User: The target is a four helix bundle protein from Bacteroidota. The site is a mostly helical surface with a few loop residues, and the starting design is a 69-residue minibinder.

Target: MDKFKLEERLIDFAANIILFCNDVDKSYAGNHLVGQIVRSSTSPALNYGEAQSAESKKDFVHKMGICLKELRETLNCLKIIEKAKLILNPELVTTLKKEANELISIFVSSLKTAKTNSEIKNR

Starting binder: DEEDEEDEEDFREAIFMVEQLYDVVTSAAEPMRENELTEEQFEELVEQAHEQLPGLSLEDLREALEMVR

Here is the predicted structure of the unmutated complex.
Amino acid sequence: MDKFKLEERLIDFAANIILFCNDVDKSYAGNHLVGQIVRSSTSPALNYGEAQSAESKKDFVHKMGICLKELRETLNCLKIIEKAKLILNPELVTTLKKEANELISIFVSSLKTAKTNSEIKNR
Amino acid sequence: DEEDEEDEEDFREAIFMVEQLYDVVTSAAEPMRENELTEEQFEELVEQAHEQLPGLSLEDLREALEMVR
């Protein structure tokens, strides 16, 4: 796989979240959640980009953990927006939730692998 | 303290593992989005993923694919 595929997918996800935010109700709650989700959805692309230039495996794993945390926050924001009916067409949020779940799965599995290898690593 | 060459190799291996997981998870997610799978069909996807990435246990791959079901 091209080593930039995951970074590009994280960038595309953030962009799709930003476009999605145009359809969120402009109430006080809607505007608040838009502010939160824009920050949490853009952070993974930035941290994963920095992780590729990390100074150590420990620093890389740390930045990967930040990506996972922010993706989970993004997924929860999407769920809140949906349950509060702050978007009229729930199909828009369904696609983004599925994408977030796939990204979360990748980071969870990557972190499990890094922790297991650290415990067994002899070299 | 002068040496980070070993750490750089470990770091590059970690990146390659992430990219391999990306390919495995995204390839398995497509059939699950198109169809609701039986448990037998799901387990076959887990086994196929394990054949592509045997460095991860079946349980770790099963958990990863369960997140995307």

How do they meet?

Reply: Binder helix 1 runs across target F60 and I106, while binder helix 3 lies against target E102, S105, V108 and K112. All structures and binding effects here, however plausible, are computed rather than measured. Each candidate is compared with the parent sequence, the best design so far.

User: Sort I15L with V25S into one of three predicted bins: stronger binder, weaker binder, or no change.

Reply: Weaker binder. Binder I15 rests on target F60, and binder V25 on target I106. The candidate has no reliable placement. Serine may be too small and polar for its neighbour, but either substitution could be responsible. Neither is kept.

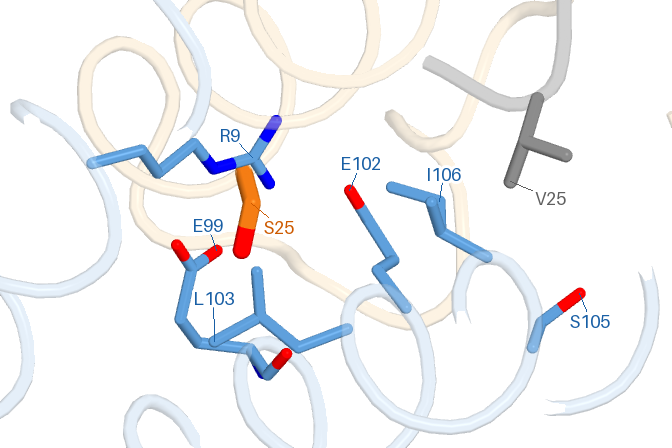
V25S is overlaid on the parent's pose near target E102, S105 and I106, with the old side chain gray, the new one orange and target residues blue. These views use one predicted model apiece and draw its polar contacts as dashes; only those that persist from model to model count as bonds in the text.

User: What consequence does R33H have for binding?

Reply: Essentially none is predicted, so R33 stays. Its salt bridge to target E102 gives way to a histidine that only grazes target K98 and E102, suggesting that the bridge contributes little.

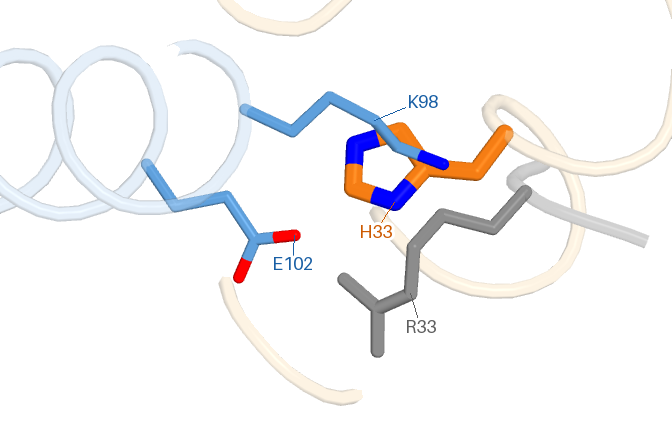
R33H is shown beside target K98 and E102.

User: Give a verdict on M67Q: tighter, looser, or the same?

Reply: Looser, as modelled. Binder M67 lies against target S105 and V108 from helix 3. Glutamine leaves the pose uncertain, perhaps because its polar amide suits the valine less well. Methionine stays.

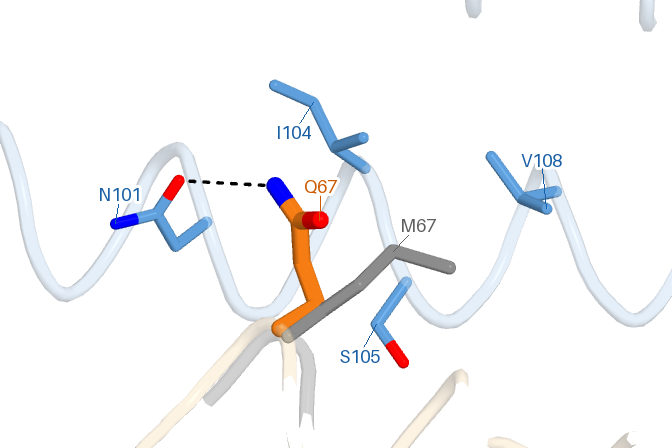
M67Q is shown with target I104, S105 and V108.

User: How does binding shift, if at all, with A14G?

Reply: The prediction shifts downward, and glycine is dropped. Binder A14 touches target F60, whereas the candidate has no dependable pose. Glycine removes the contacting methyl group and may also loosen helix 1.

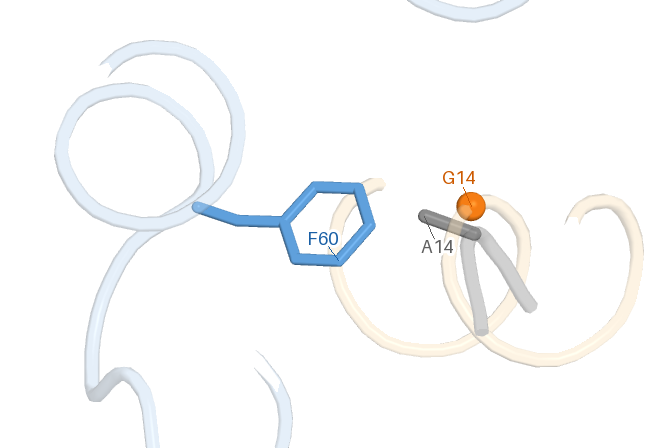
A14G is shown next to target F60.

User: Which bin does M67V belong in: stronger, weaker, or unchanged?

Reply: Weaker in the prediction, with no settled placement, so M67 remains. Valine is nonpolar but short and branched. Taken with the glutamine result, this suggests that the patch at target S105 and V108 favors both reach and hydrophobicity.

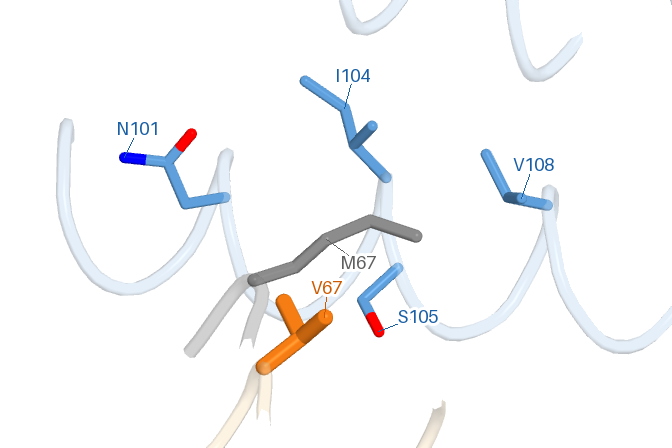
M67V is shown with target I104, S105 and V108.

User: What does A14F do to binding?

Reply: Predicted binding becomes stronger, and F14 joins the parent sequence. Where alanine reaches only target F60, the ring meets target K57, F60, V61, M64, S110 and A114, probably filling vacant space between helices. Binder E19 also gains hydrogen bonds to target Y48 and the backbone of target K5 and L6. Some packing is lost, including binder V18 against target F60.

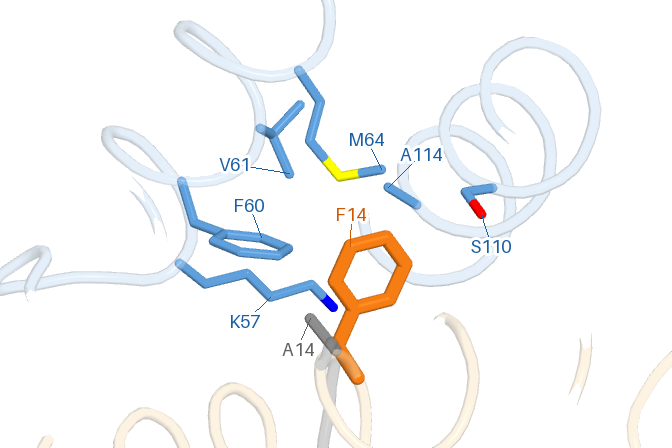
A14F is shown among target K57, F60, V61, M64, S110 and A114.

User: Is F14V with A29M tighter, looser, or the same?

Reply: Far looser by prediction, with no trustworthy pose, and both are discarded. Valine probably cannot fill the ring's space around target F60, while methionine may crowd target E102, which binder A29 touches. Their effects cannot be separated.

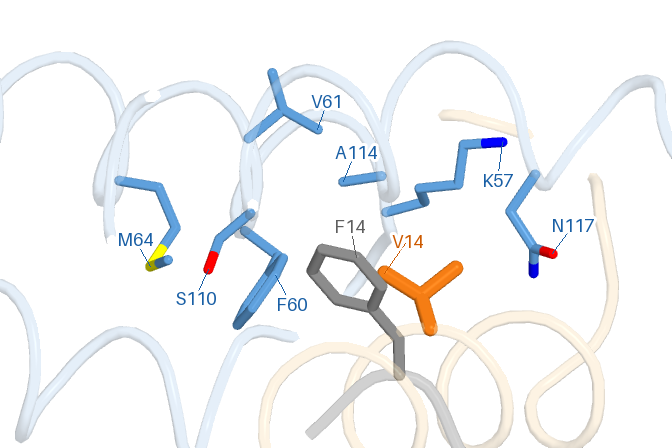
F14V is shown among target F60, V61, M64 and A114.

User: Does binding shift with F11L?

Reply: It is predicted to shift upward, so L11 is carried forward. Leucine keeps this helix 1 position against target S56, K57 and F60, giving up target A54. It may fit more easily beside binder F14, though the contacts alone do not explain the gain.

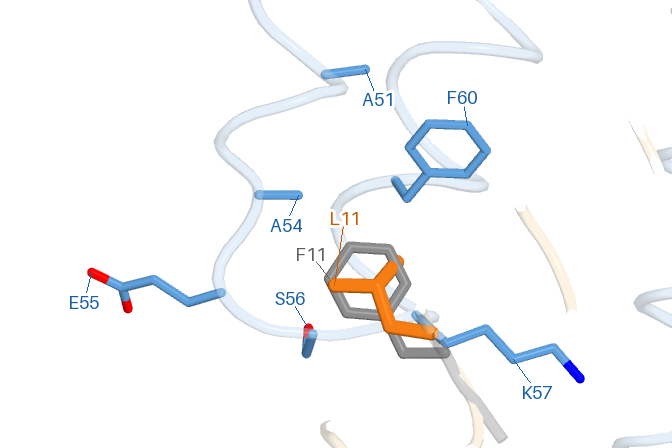
F11L is shown against target A54, S56, K57 and F60.

User: Sort D60Y with V68N: stronger, weaker, or no change?

Reply: A much weaker predicted binder, so neither is kept. In helix 3, binder D60 forms a salt bridge with target K112, and binder V68 touches target E102. The candidate cannot be placed reliably. Tyrosine's bulk or asparagine's polarity could be the cause.

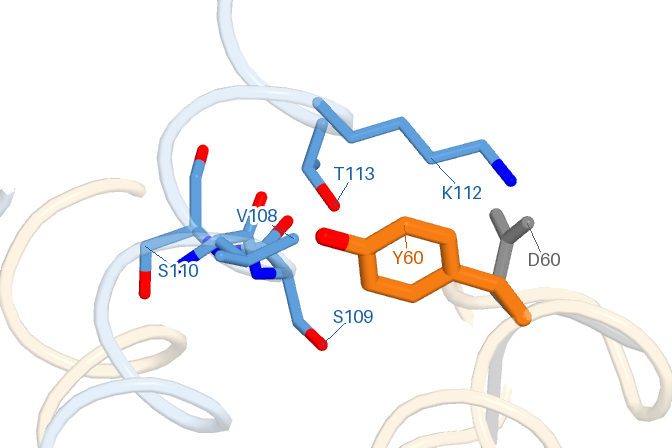
D60Y is overlaid on the parent's pose near target S109, K112 and T113.

User: What follows from D10Y?

Reply: Modelled binding becomes far weaker, and the parent sequence stands. Binder D10, in helix 1, pairs with target K121. Neutral tyrosine cannot make that salt bridge, and no clear pose emerges, so the pairing may matter in this background.

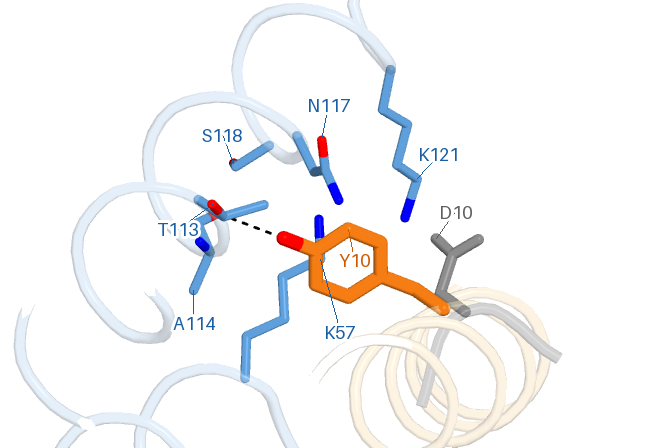
D10Y is shown near target K57, N117 and K121.

User: What is the verdict on V25T?

Reply: Far looser, as computed, with an uncertain pose. Threonine is about the size of valine but puts a hydroxyl where binder V25 meets target I106. This points to a need for nonpolar contact, consistent with the earlier serine candidate. Valine stays.

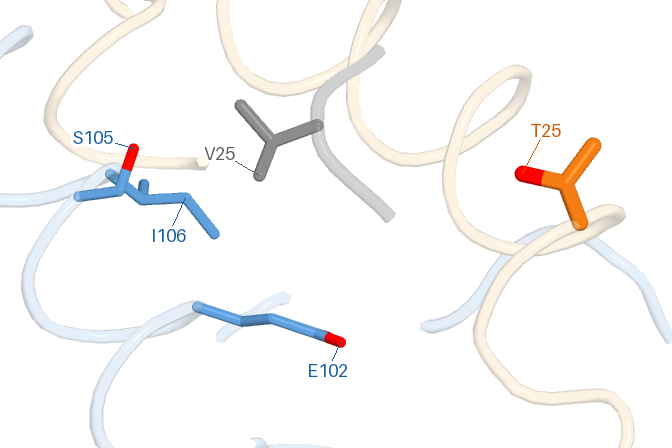
V25T is overlaid on the parent's pose beside target E102, S105 and I106.

User: How does binding move, if at all, with L11S and M17L?

Reply: Sharply downward in the prediction, so both are dropped. Binder L11 covers target S56, K57 and F60, and binder M17 meets target T113. The candidate lacks a credible placement. Serine plausibly sacrifices hydrophobic packing, but M17L may contribute too.

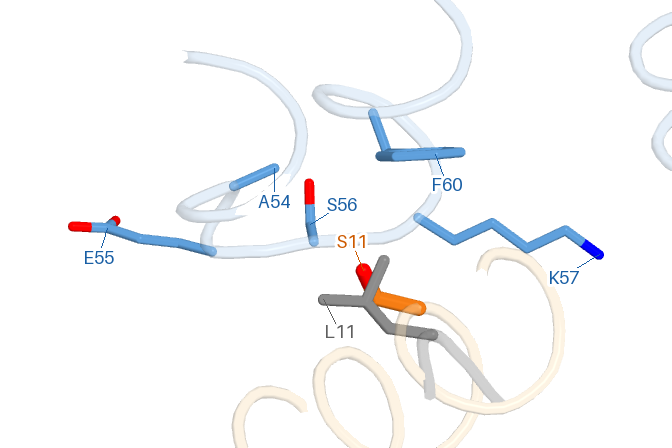
L11S is shown with target S56, K57 and F60.

User: Which bin takes L11D with F14K?

Reply: Far weaker predicted binding, and neither is retained. Two hydrophobic binder residues flanking target F60 become charged, and the pose is unresolved. Burying charges there is probably costly, although the pair does not reveal each one's share.

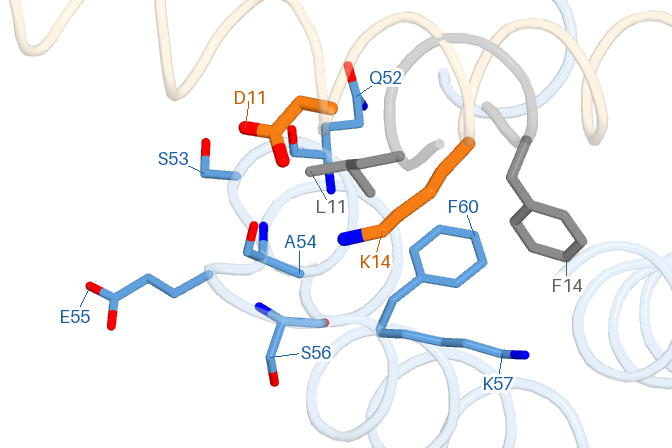
F14K and L11D are shown near target S56, K57 and F60.

User: What consequence do D23E and L56F have?

Reply: Computed binding becomes stronger, and both enter the parent sequence. In a binder loop, F56 settles against target T113, which leucine only brushes. Binder D23 skims target F4, while E23 has no consistent partner. Elsewhere, binder F14, M17 and L21 lose contact with target M64, T113 and S109, respectively. The larger ring may help, but neither substitution is isolated.

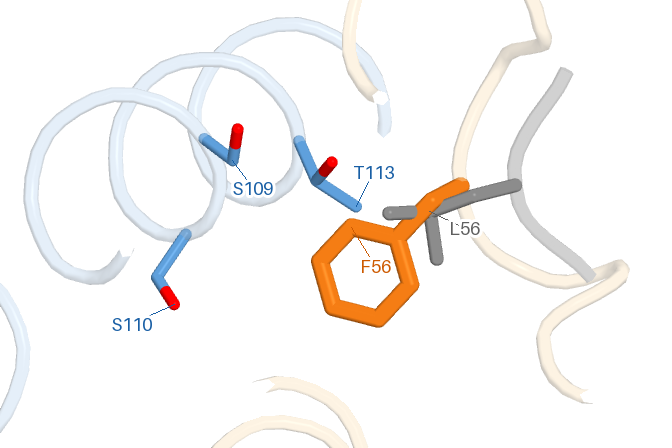
L56F is shown beside target S109, S110 and T113.

User: Tighter, looser, or the same for E19K with E63F?

Reply: Far looser in the model, so both glutamates stay. Binder E19 hydrogen-bonds to target Y48 and the backbone of target L6. Lysine cannot accept those bonds and hardly reaches target Y48 and Q52. Binder F63 trades a salt bridge with target K112 for packing on target S105 and V108. Added contacts from binder F14 and Y22 apparently do not repay the polar losses.

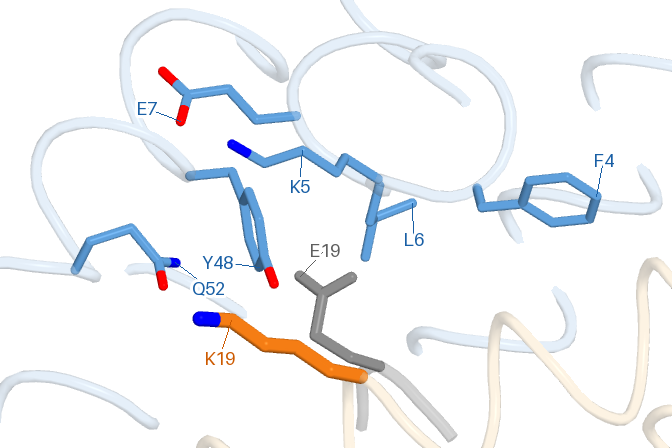
E19K is shown with target K5, L6, Y48 and Q52.

User: Is there a shift with E23R and F56L?

Reply: No appreciable shift is predicted, and the parent sequence stands. Binder R23 grazes target F4, and L56 largely withdraws from target T113. Meanwhile binder F14, M17 and V18 pick up target M64, T113 and Y48, respectively. That repacking may compensate, so F56 does not appear essential.

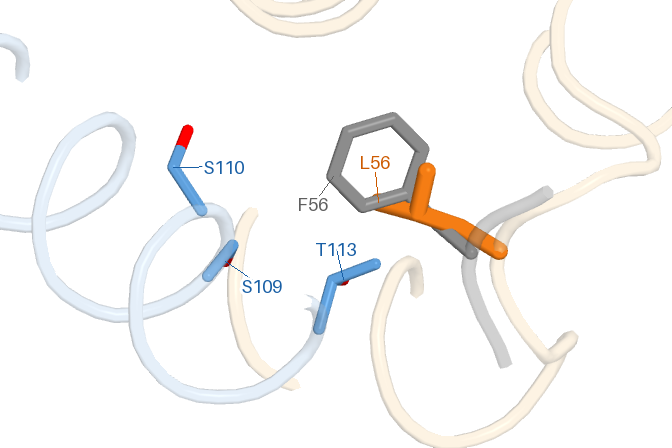
F56L is shown beside target S109, S110 and T113.

User: Sort D60V: stronger, weaker, or no change?

Reply: A stronger predicted binder, and V60 is kept. In this parent sequence, binder D60 touches target K112 without a salt bridge. Valine rests on target S109 instead, and a compact neutral side chain may be easier to bury there than an unpaired charge.

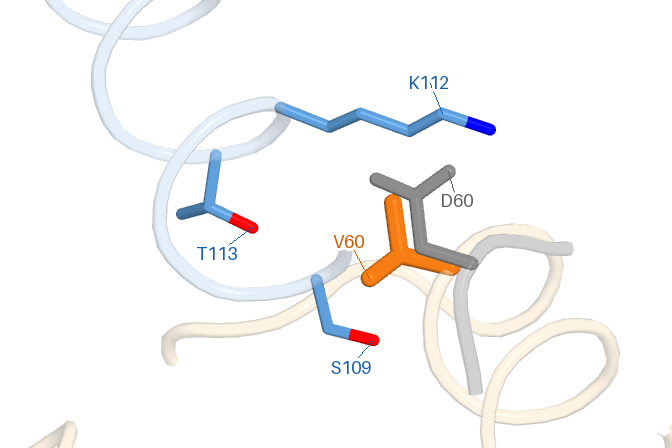
D60V is shown near target S109, K112 and T113.

User: What effect do E23V and G55D have?

Reply: Predicted binding is about unchanged, so neither is adopted. Binder E23 now touches target M1 and forms a salt bridge with target K5, whereas valine merely skims target F4. Binder loop position 55 only brushes target T113 either way. New contacts from binder Y22 to target K3 and F4 may offset the lost bridge.

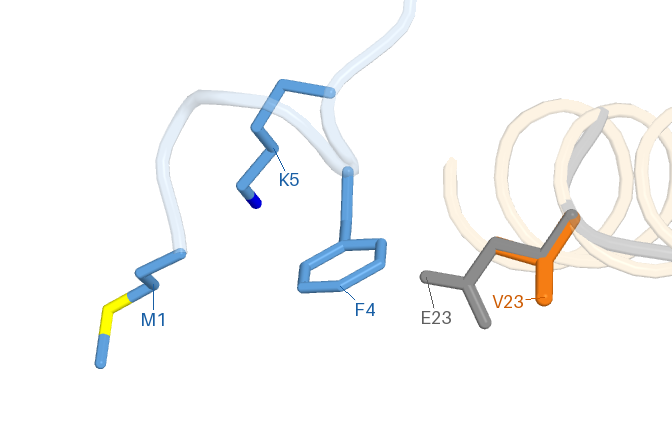
E23V is shown with target M1, F4 and K5.

User: Give a verdict on D10Y with E36P.

Reply: Tighter, by prediction, and both are kept. Binder position 10 exchanges its salt bridge with target K121 for packing on target K57, which also gains a salt bridge from binder D7. Binder F14 trades target K57 for T113, and binder V18 leaves target M64. Binder loop position 36 has no lasting target contact before or after. Since D10Y alone fares far worse in an earlier parent sequence, context seems decisive: proline may stiffen the loop, or the intervening substitutions may accommodate tyrosine.

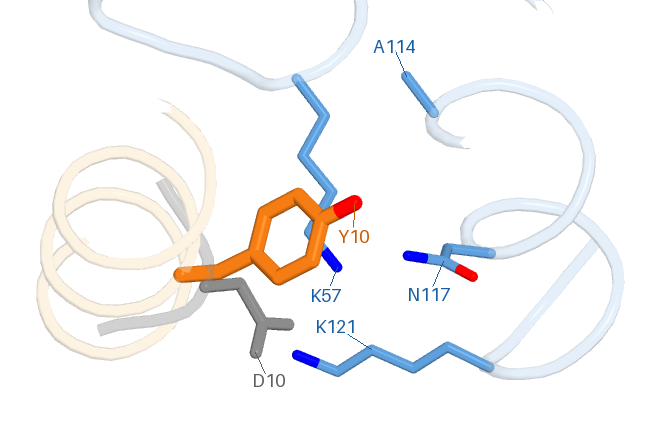
D10Y is shown with target K57, A114, N117 and K121.

User: Which design is best overall?

Reply: The one carrying D10Y, F11L, A14F, D23E, E36P, L56F and D60V. It is predicted to bind far better than the start, with a confidently modelled interface.

Its sequence: DEEDEEDEEYLREFIFMVEQLYEVVTSAAEPMRENPLTEEQFEELVEQAHEQLPGFSLEVLREALEMVR

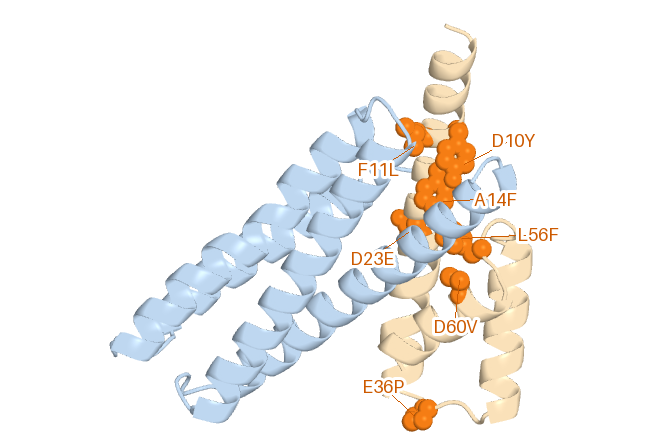
The whole complex is shown with the target pale blue, the binder pale orange and side chains that differ from the start as orange spheres.

User: What does this target want from a binder?

Reply: The predictions favor hydrophobic cover around target F60, with a large ring at binder position 14, leucine at 11 and I15 alongside. Target I106 takes binder L21, Y22 and a nonpolar V25. In helix 3, they favor compact V60 against target S109 and long, nonpolar M67 against target I104 and S105.

Around that packing, the favored design keeps hydrogen bonds from binder E19 to target Y48 and the backbone of target K5 and L6, and from binder Y22 to target R9. Binder E63 and D7 form salt bridges with target K112 and K57, respectively. Binder positions 23 and 33 appear more tolerant.

The predictions argue against small or charged residues at binder positions 11 and 14, polarity at 25, a short or polar residue at 67, and replacing E19 and E63 together, though several of these lessons rest on paired substitutions. Tyrosine at binder position 10 is favored only with a suitable surrounding sequence.